# Mutating a helical minibinder against an anaerobic ribonucleoside-triphosphate reductase-activating protein

Target, the activating protein from Erysipelotrichaceae: MAKIRVATLLFDSIVDGPGLRNVLFVQGCSHGCLGCHNPESWDPLGAQAVDTQEIIQRLLEHPTRNLTLSGGEPFEQAEALVDIVKELKKHQFNLWSYSGYTYERLLEGSPAQKELLSYLDVLVDGPFILAKRSLSLLYRGSTNQRLIDLNATRQQKETIFFQPDISRVPAKQNLYI

Starting minibinder, 67 residues: MSIIERYAEHLAQSISLETMERIFDRYQKELKKVIKKNDPESEEVRSHLLQNLSILSYMIEYKRRNQ

Predicted starting complex, target first:
């Protein structure tokens, strides 16, 4: 079974995309997190590797069918995330991911990175930059980050941005989709 | 009124007060797990939790006031 390093799994966030979204915060590939493995303060989903099937099970047990990938760098664990998102797409999940890599860089990435990208509906690319932080942005932390509509981009073969529209809040039934 | 507040008010029309309070309580518990951690990934999670809690607090107040 594939393993993934997870900082935490949160349910029903209202800031990581439209409606309610579950958020998987992956742990980066850094060994510098070894100090966070203290048994007395251990979070079971913290800095340790977890079976991808356990993540899938927890997500399927919750009714929300929107997932955002976040945390360290999701695309550094693309092989494990492909295992997860491939299964979730069978359950009609809407999939977003943050990445510090640009879309253009990911298009030239590893086979797993390209496959992960192919499952996503929206990519929020670009690193968070504190000097460009804005509290008035929907779904972004800083102004340099882009919301890329990957479905439209693949269809039209040019980069198309996702346009947040707060006047069209999802109907109650669609909050979980 | 800010874009975030407009979004929060529209979203509050679709979510019950009970659901908002349940999410708020869950997020407070998650915040306690990371409140004193200082590594970059924990800071990102903490900032995310605080943002959710702030907007949920606004939504809950809005819902109670408009009942």
């Amino acid at each position: 079974m594939a393993k993934i390093r997870v900082a935490t799994l949160l349910f029903d966030s209202i800031v990581d995309g439209p409606g309610l979204r579950n958020v998987l915060f992956v742990q980066g590939c850094s060994h510098g997190c070894l100090g966070c493995h203290n048994p007395e303060s251990w979070d079971p989903l913290g800095a340790q590797a977890v079976d991808t099937q356990e993540i899938i099970q927890r997500l399927l047990e919750h009714p929300t069918r929107n997932l955002t990938l976040s945390g360290g760098e999701p695309f550094e664990q693309a092989e494990a995330l492909v295992d997860i998102v491939k299964e979730l797409k069978k359950h009609q999940f809407n999939l977003w991911s943050y990445s510090g890599y640009t879309y253009e860089r990911l298009l030239e990435g590893s086979p797993a990175q390209k496959e992960l990208l192919s499952y996503l509906d929206v990519l929020v690319d670009g690193p968070f930059i504190l000097a460009k932080r804005s509290l008035s942005l929907l779904y972004r932390g800083s102004t340099n980050q882009r919301l890329i509509d990957l479905n439209a981009t693949r269809q039209q073969k040019e980069t198309i941005f996702f346009q947040p529209d707060i006047s069209r809040v999802p109907a109650k039934q669609n909050l979980y989709i | 009124m800010s874009i975030i507040e407009r979004y929060a008010e529209h979203l509050a029309q679709s979510i019950s007060l009970e659901t908002m309070e349940r999410i708020f309580d869950r997020y407070q518990k998650e915040l306690k797990k990371v409140i004193k951690k200082n590594d970059p990934e924990s800071e990102e999670v903490r900032s995310h939790l605080l943002q959710n809690l702030s907007i949920l607090s606004y939504m809950i107040e809005y819902k109670r006031r408009n009942q």

The site centred on a strand and loop running from target T8 to L20. Binder helix 2 lay beside target L10, F11 and D12, while helix 3 covered target S13 to D16 and the neighbouring F25. Helix 1 reached a largely nonpolar patch that included target L138, I166, V169 and L175. Residues below belong to the binder unless marked as the target's.

All structures and binding effects described here were computed, and none was measured. Each step was built on the current lead, initially the starting design, and compared with it.

## Step 1

S14→D + V45→F + N52→S + L56→N made predicted binding much weaker. The complex could not be modelled reliably, so only the old contacts offered clues. V45 had rested on target T8 and F25, where a ring may have been too large. N52 had hydrogen-bonded to target S13 and the I14 backbone, which serine might not reach, and asparagine was a polar substitute for L56 against target I14.

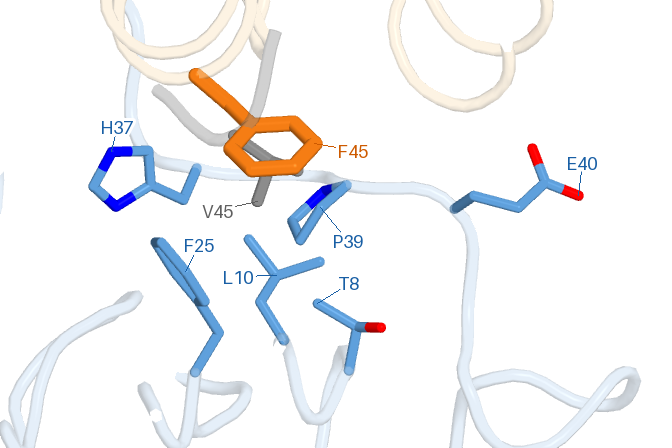
V45→F beside target T8, L10 and F25, with the old side chain gray, the new one orange and target residues blue. Throughout, dashed lines are the polar contacts of just the one model drawn; some don't hold up in repeat predictions, and the text doesn't count them.

## Step 2

L11→M + I23→L + H48→N left the modelled interaction essentially unchanged, and the lead stayed. M11 shifted from target I14 and V169 to G19 and L20, while L23 only grazed target D12. In helix 3, N48 gave up histidine's hydrogen bond to target S13 but still bonded to target D16 and lay against F25, suggesting that a small amide could serve here.

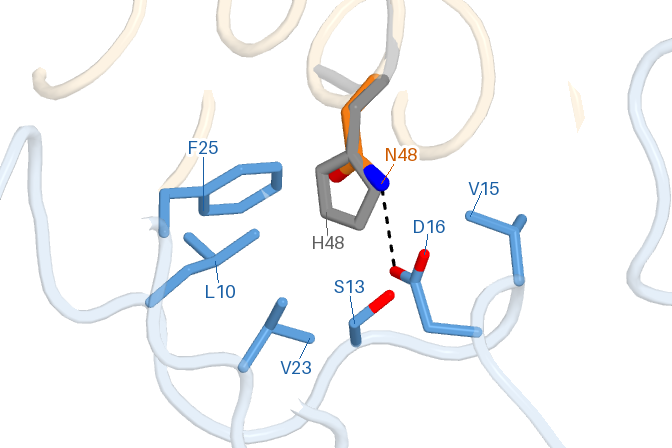
H48→N with target S13, D16 and F25.

## Step 3

With H10→Y + E30→F + Q51→V, the design was predicted to bind worse. Y10 moved off target I166 towards R168 and P170, and F30 added target W42 to its contact with L10. The shorter V51 scarcely reached target V15, and H48 lost its bond to target S13. These losses in helix 3 may have outweighed the added aromatic packing.

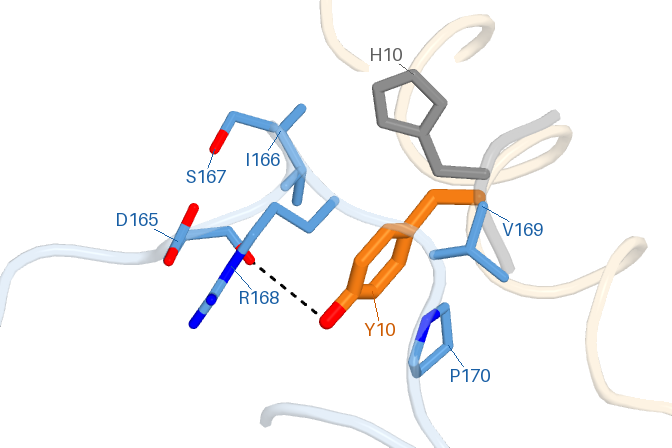
H10→Y beside target I166, R168, V169 and P170.

## Step 4

I3→A + T19→R + Y27→D + E44→I weakened the modelled interaction greatly. R19 formed a salt bridge with target D12, but D27 lost the tyrosine's hydrogen bonds to the backbone of target F11 and S13. A3 no longer covered target L138, and I44 kept target F25 but not G71. One new charge pair apparently could not repay contacts lost across all three helices.

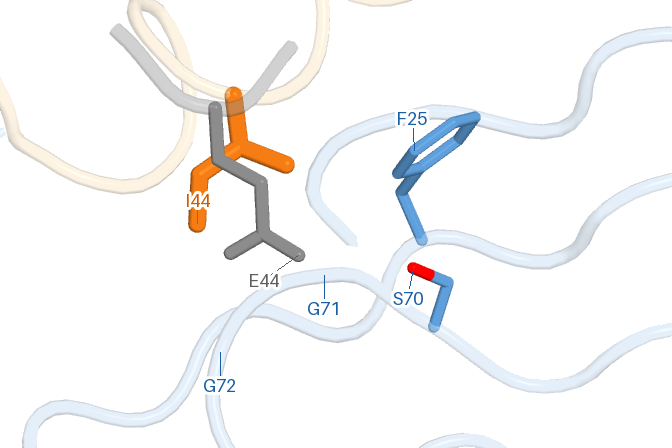
E44→I near target F25 and G71.

## Step 5

Predicted binding fell sharply with H48→I + Q51→A + N52→D. I48 lay against target V15 and F25 but could not hydrogen-bond to S13 or D16, and A51 largely withdrew from target V15. D52 preserved the asparagine's contacts. Trading a partner of target D16 for a nonpolar group, while adding an acid nearby, probably suited this polar loop poorly.

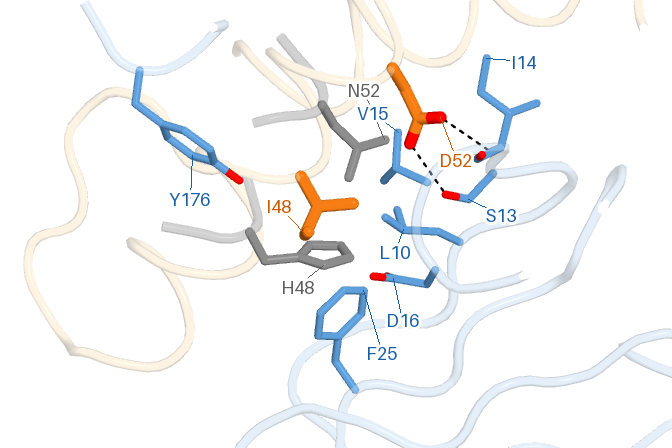
H48→I + N52→D with target S13, I14, V15, D16 and F25.

## Step 6

I15→Y + E30→I + N52→L was predicted to bind far worse. No trustworthy arrangement of the complex emerged, leaving the cause uncertain. Leucine could not supply the hydrogen bonds N52 had made to target S13 and I14, and tyrosine may have crowded the spot I15 had filled between target L20 and L175.

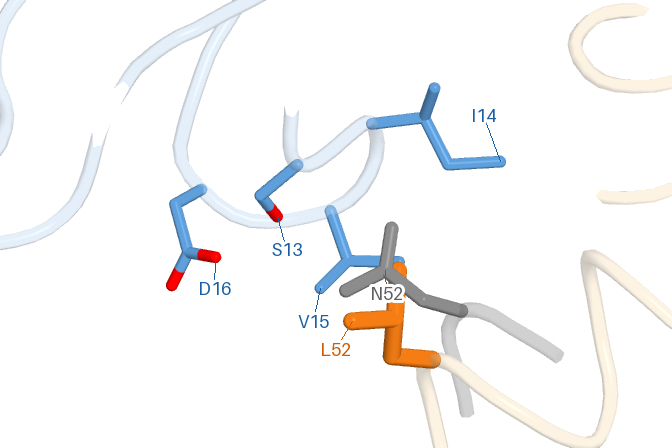
N52→L beside target S13, I14 and V15.

## Step 7

L11→M + E41→S + S42→L strengthened the modelled interaction, and this design became the current lead. The flexible M11 retained target I14 and V169 and also reached G19. In the loop before helix 3, S41 kept a hydrogen bond to target Q27, while L42 brushed target A7. Y7 exchanged its bonds to target G19 and Y139 for one to the I14 backbone. Since L11→M had also appeared in the neutral step 2, the loop mutations may have contributed, although none was tested alone.

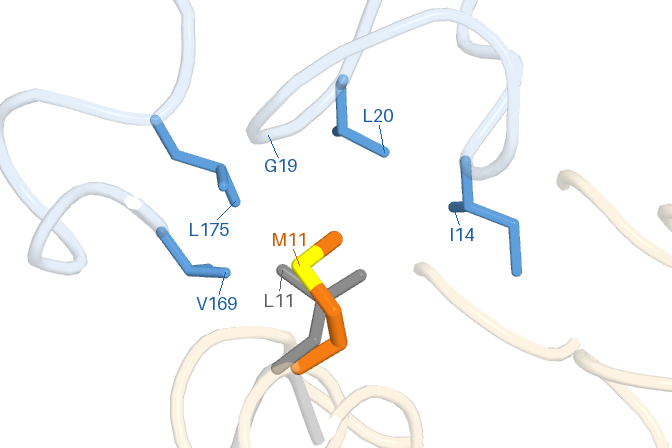
L11→M among target I14, G19, L20, V169 and L175.

## Step 8

I3→L + S14→A + Q51→K made little difference to predicted binding and was not kept. L3 held target L138 and added I166, while A14, like the serine, made only glancing contact. K51 still lay against target V15, suggesting that a long side chain could cover this valine with either an amide or a charged tip.

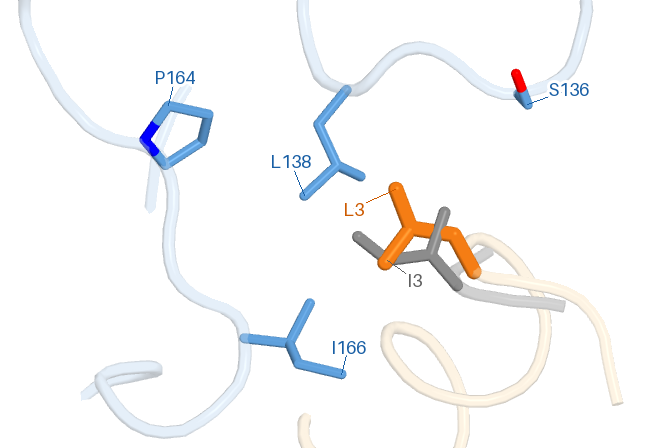
I3→L near target L138 and I166.

## Step 9

After R26→W + Y27→H + E44→Q, the modelled interaction was about as strong as before, so the lead remained. W26 exchanged the salt bridge to target D12 for packing against L10 and F11. H27 stayed on target L10 without the tyrosine's backbone bonds, and Q44 added target N38. The new packing may have offset the lost polar contacts.

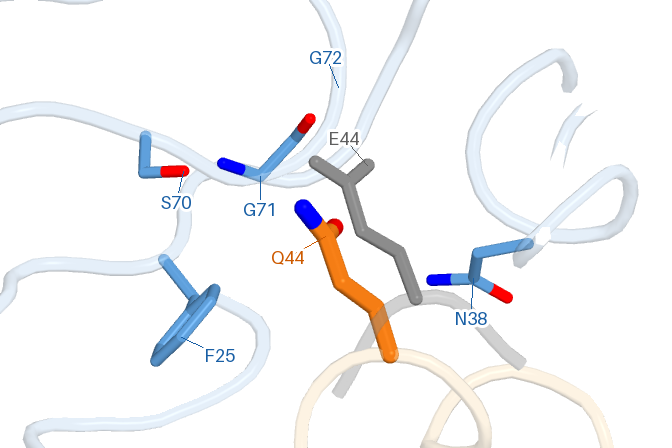
E44→Q with target F25, N38 and G71.

## Step 10

I3→E + S14→A + I23→L gave much weaker predicted binding. E3 still touched target L138, but placed a charge against a nonpolar surface. L23 loosened from target D12 and L20, and M11 and I15 lost target I14 and L20, respectively. Because the other two mutations had each appeared in a neutral step, the glutamate was the likeliest cause.

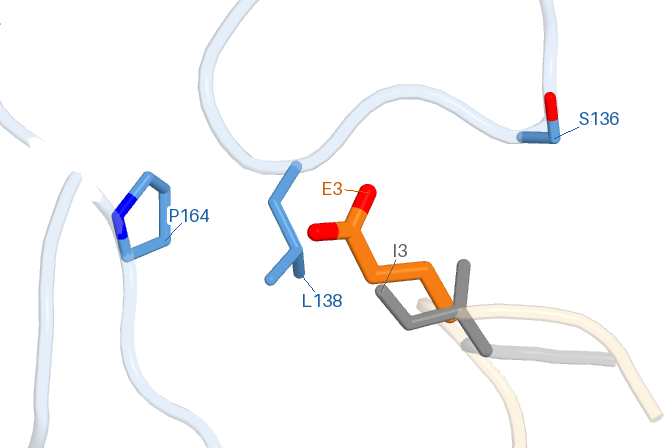
I3→E beside target S136, L138 and P164.

## Step 11

The design carrying S14→A + I15→L + T19→Q + H48→N was predicted to bind better and became the current lead. A14, L15 and the existing M11 all settled against target L175, forming a nonpolar cluster at the end of helix 1. The longer Q19 hydrogen-bonded to target Y176, which threonine had only grazed, and N48 kept the bond to target D16. The cluster and the new bond were plausible sources of the gain, but their shares could not be separated.

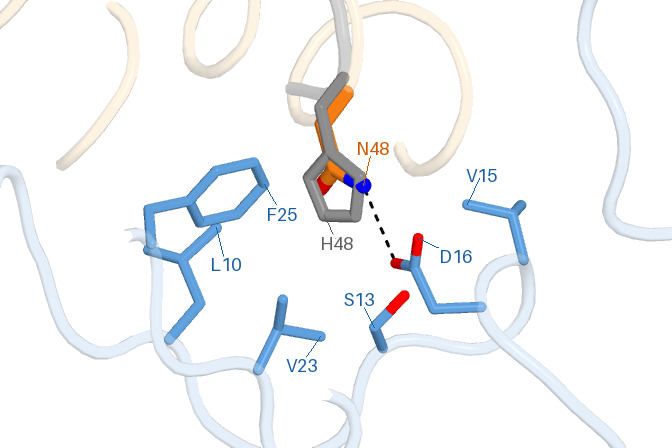
H48→N beside target S13, V15, D16 and F25.

## Step 12

I3→V + H10→Y + M11→F + N52→E made the modelled interaction far weaker. V3 lost target I166, and Y10 lost the histidine's bond to that residue's backbone. F11 in the binder broadened its packing to include target I14 and L20. E52 kept the asparagine's hydrogen bonds but brought a negative charge close to target D16, and this repulsion may have outweighed the extra packing.

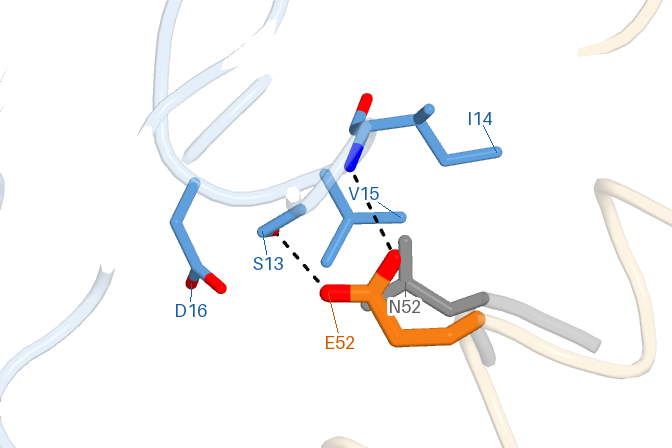
N52→E with target S13, I14, V15 and D16.

## Step 13

A large drop in predicted binding followed I3→A + Y27→W + E30→W + L49→K. A3 lost target I166, and W27 kept the backbone bond to target F11 but not the one to S13. W30 and K49 both lay against target L10. Replacing a leucine there with a charged lysine was probably costly, and the two tryptophans may have crowded the strand.

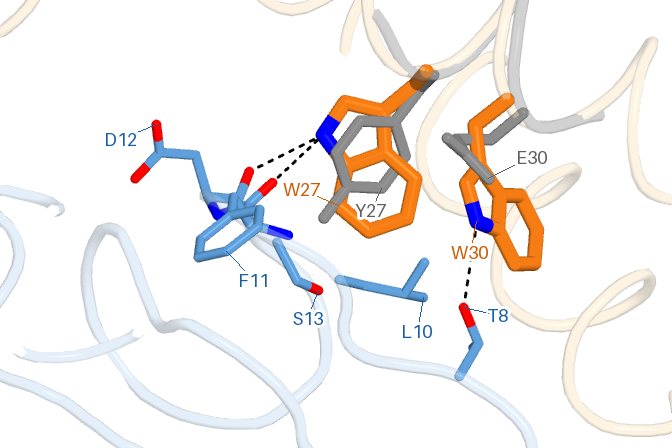
Y27→W + E30→W along target L10, F11, D12 and S13.

## Step 14

M11→N + Y27→T + N48→Y was predicted to bind much worse. Y48 spread widely over the target strands and loop, hydrogen-bonding to target S13 and D16. However, the shorter N11 and T27 made no lasting contact with the target. The richer contacts in helix 3 apparently could not make up for anchors removed from helices 1 and 2.

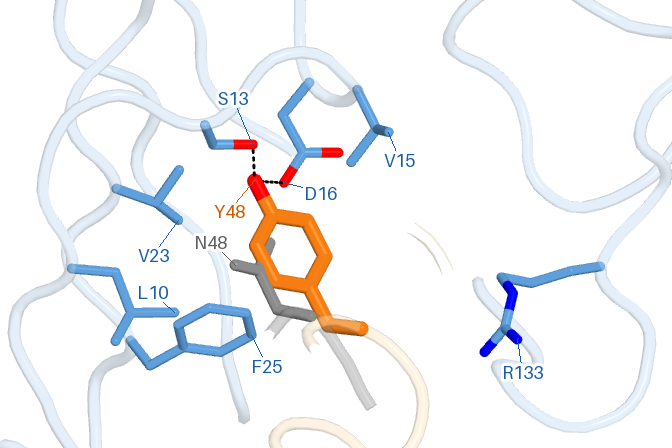
N48→Y among target L10, S13, V15, D16, V23 and F25.

## Step 15

Predicted binding was weaker with A14→S + P40→T + N48→E + L56→M. E48 bonded to target S13 but set a like charge beside D16, a former hydrogen-bond partner. S14 and M11 both left target L175, thinning the nonpolar cluster. T40 lost a marginal contact, and M56 stayed on target I14. Repulsion and the thinner cluster were both plausible causes.

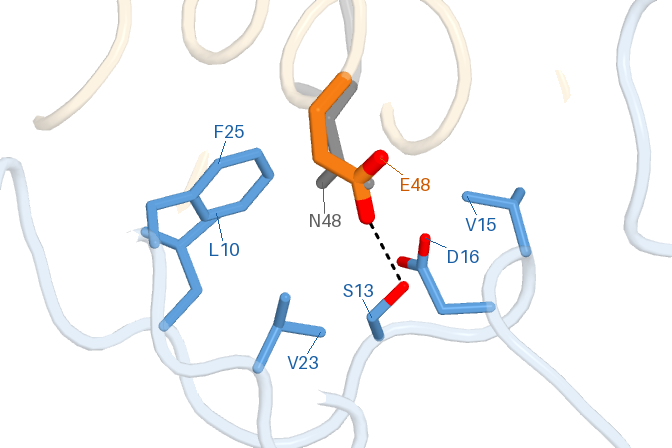
N48→E near target S13, D16 and F25.

## Step 16

S2→T + I4→Y + H10→Y had no appreciable effect on predicted binding and was not carried forward. T2, like the serine, stayed clear of the target, and Y4 moved from target L138 to L135. Y10 lost the backbone bond to target I166 but lay against I166, R168 and P170. Tyrosine could therefore be accommodated here, suggesting that it did not alone explain steps 3 and 12.

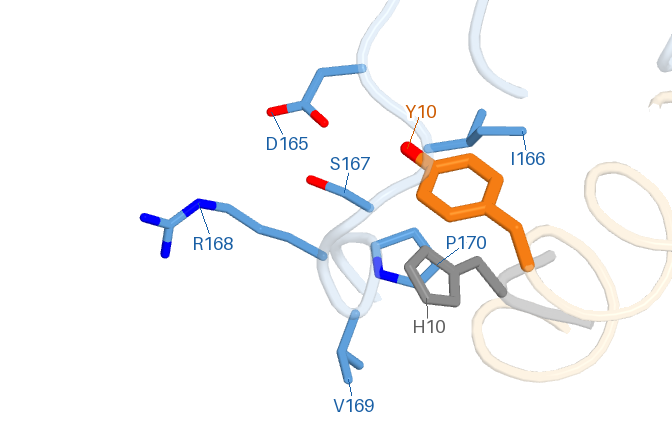
H10→Y with target I166, R168 and P170.

## Step 17

With I3→M + Q19→I + E44→H + L56→F, the modelled interaction held roughly level, and the lead was retained. M3 preserved contact with target L138 and I166, and I19 replaced the bond to target Y176 with packing against Y176 and I177. H44 sat more firmly on target F25 and G71, while F56 covered target I14 and L20. These positions seemed to accept alternatives that kept the same surfaces covered.

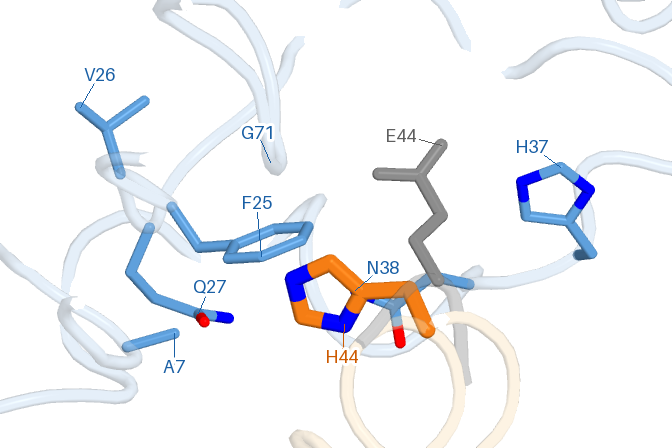
E44→H beside target F25, N38 and G71.

## The final design and what the target favors

The best design came from step 11 and carried L11→M + S14→A + I15→L + T19→Q + E41→S + S42→L + H48→N. It was predicted to bind better than the start, with a confidently modelled interface.

Final sequence: MSIIERYAEHMAQALSLEQMERIFDRYQKELKKVIKKNDPSLEEVRSNLLQNLSILSYMIEYKRRNQ

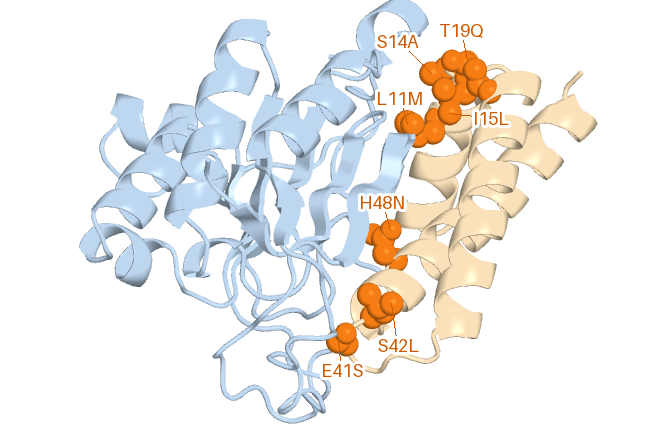
The whole final complex, with the target pale blue, the binder pale orange and side chains differing from the start as orange spheres.

Because mutations always came in groups, the preferences at single positions are inferences. In and just after helix 1, the predictions favor nonpolar cover: isoleucine, leucine or methionine at position 3 for target L138 and I166, and M11, A14 and L15 around target L175. Y7 adds both packing and a bond to the target backbone. In helix 2, they favor tyrosine at position 27 against the target strand, with histidine tolerated in one combination. Position 19 can meet target Y176 by either hydrogen bonding or packing.

In helix 3, the predictions favor neutral polar residues facing target S13 to D16: asparagine or histidine at 48, and asparagine at 52, where every replacement belonged to a design with much weaker predicted binding. Around these, they favor nonpolar side chains at 45, 49 and 56 for target F25, L10 and I14, and a long one at 51 for target V15. They disfavor acids at 48 or 52 near target D16, small or charged residues at 3, a charge at 49, and short polar residues at 11 or 27.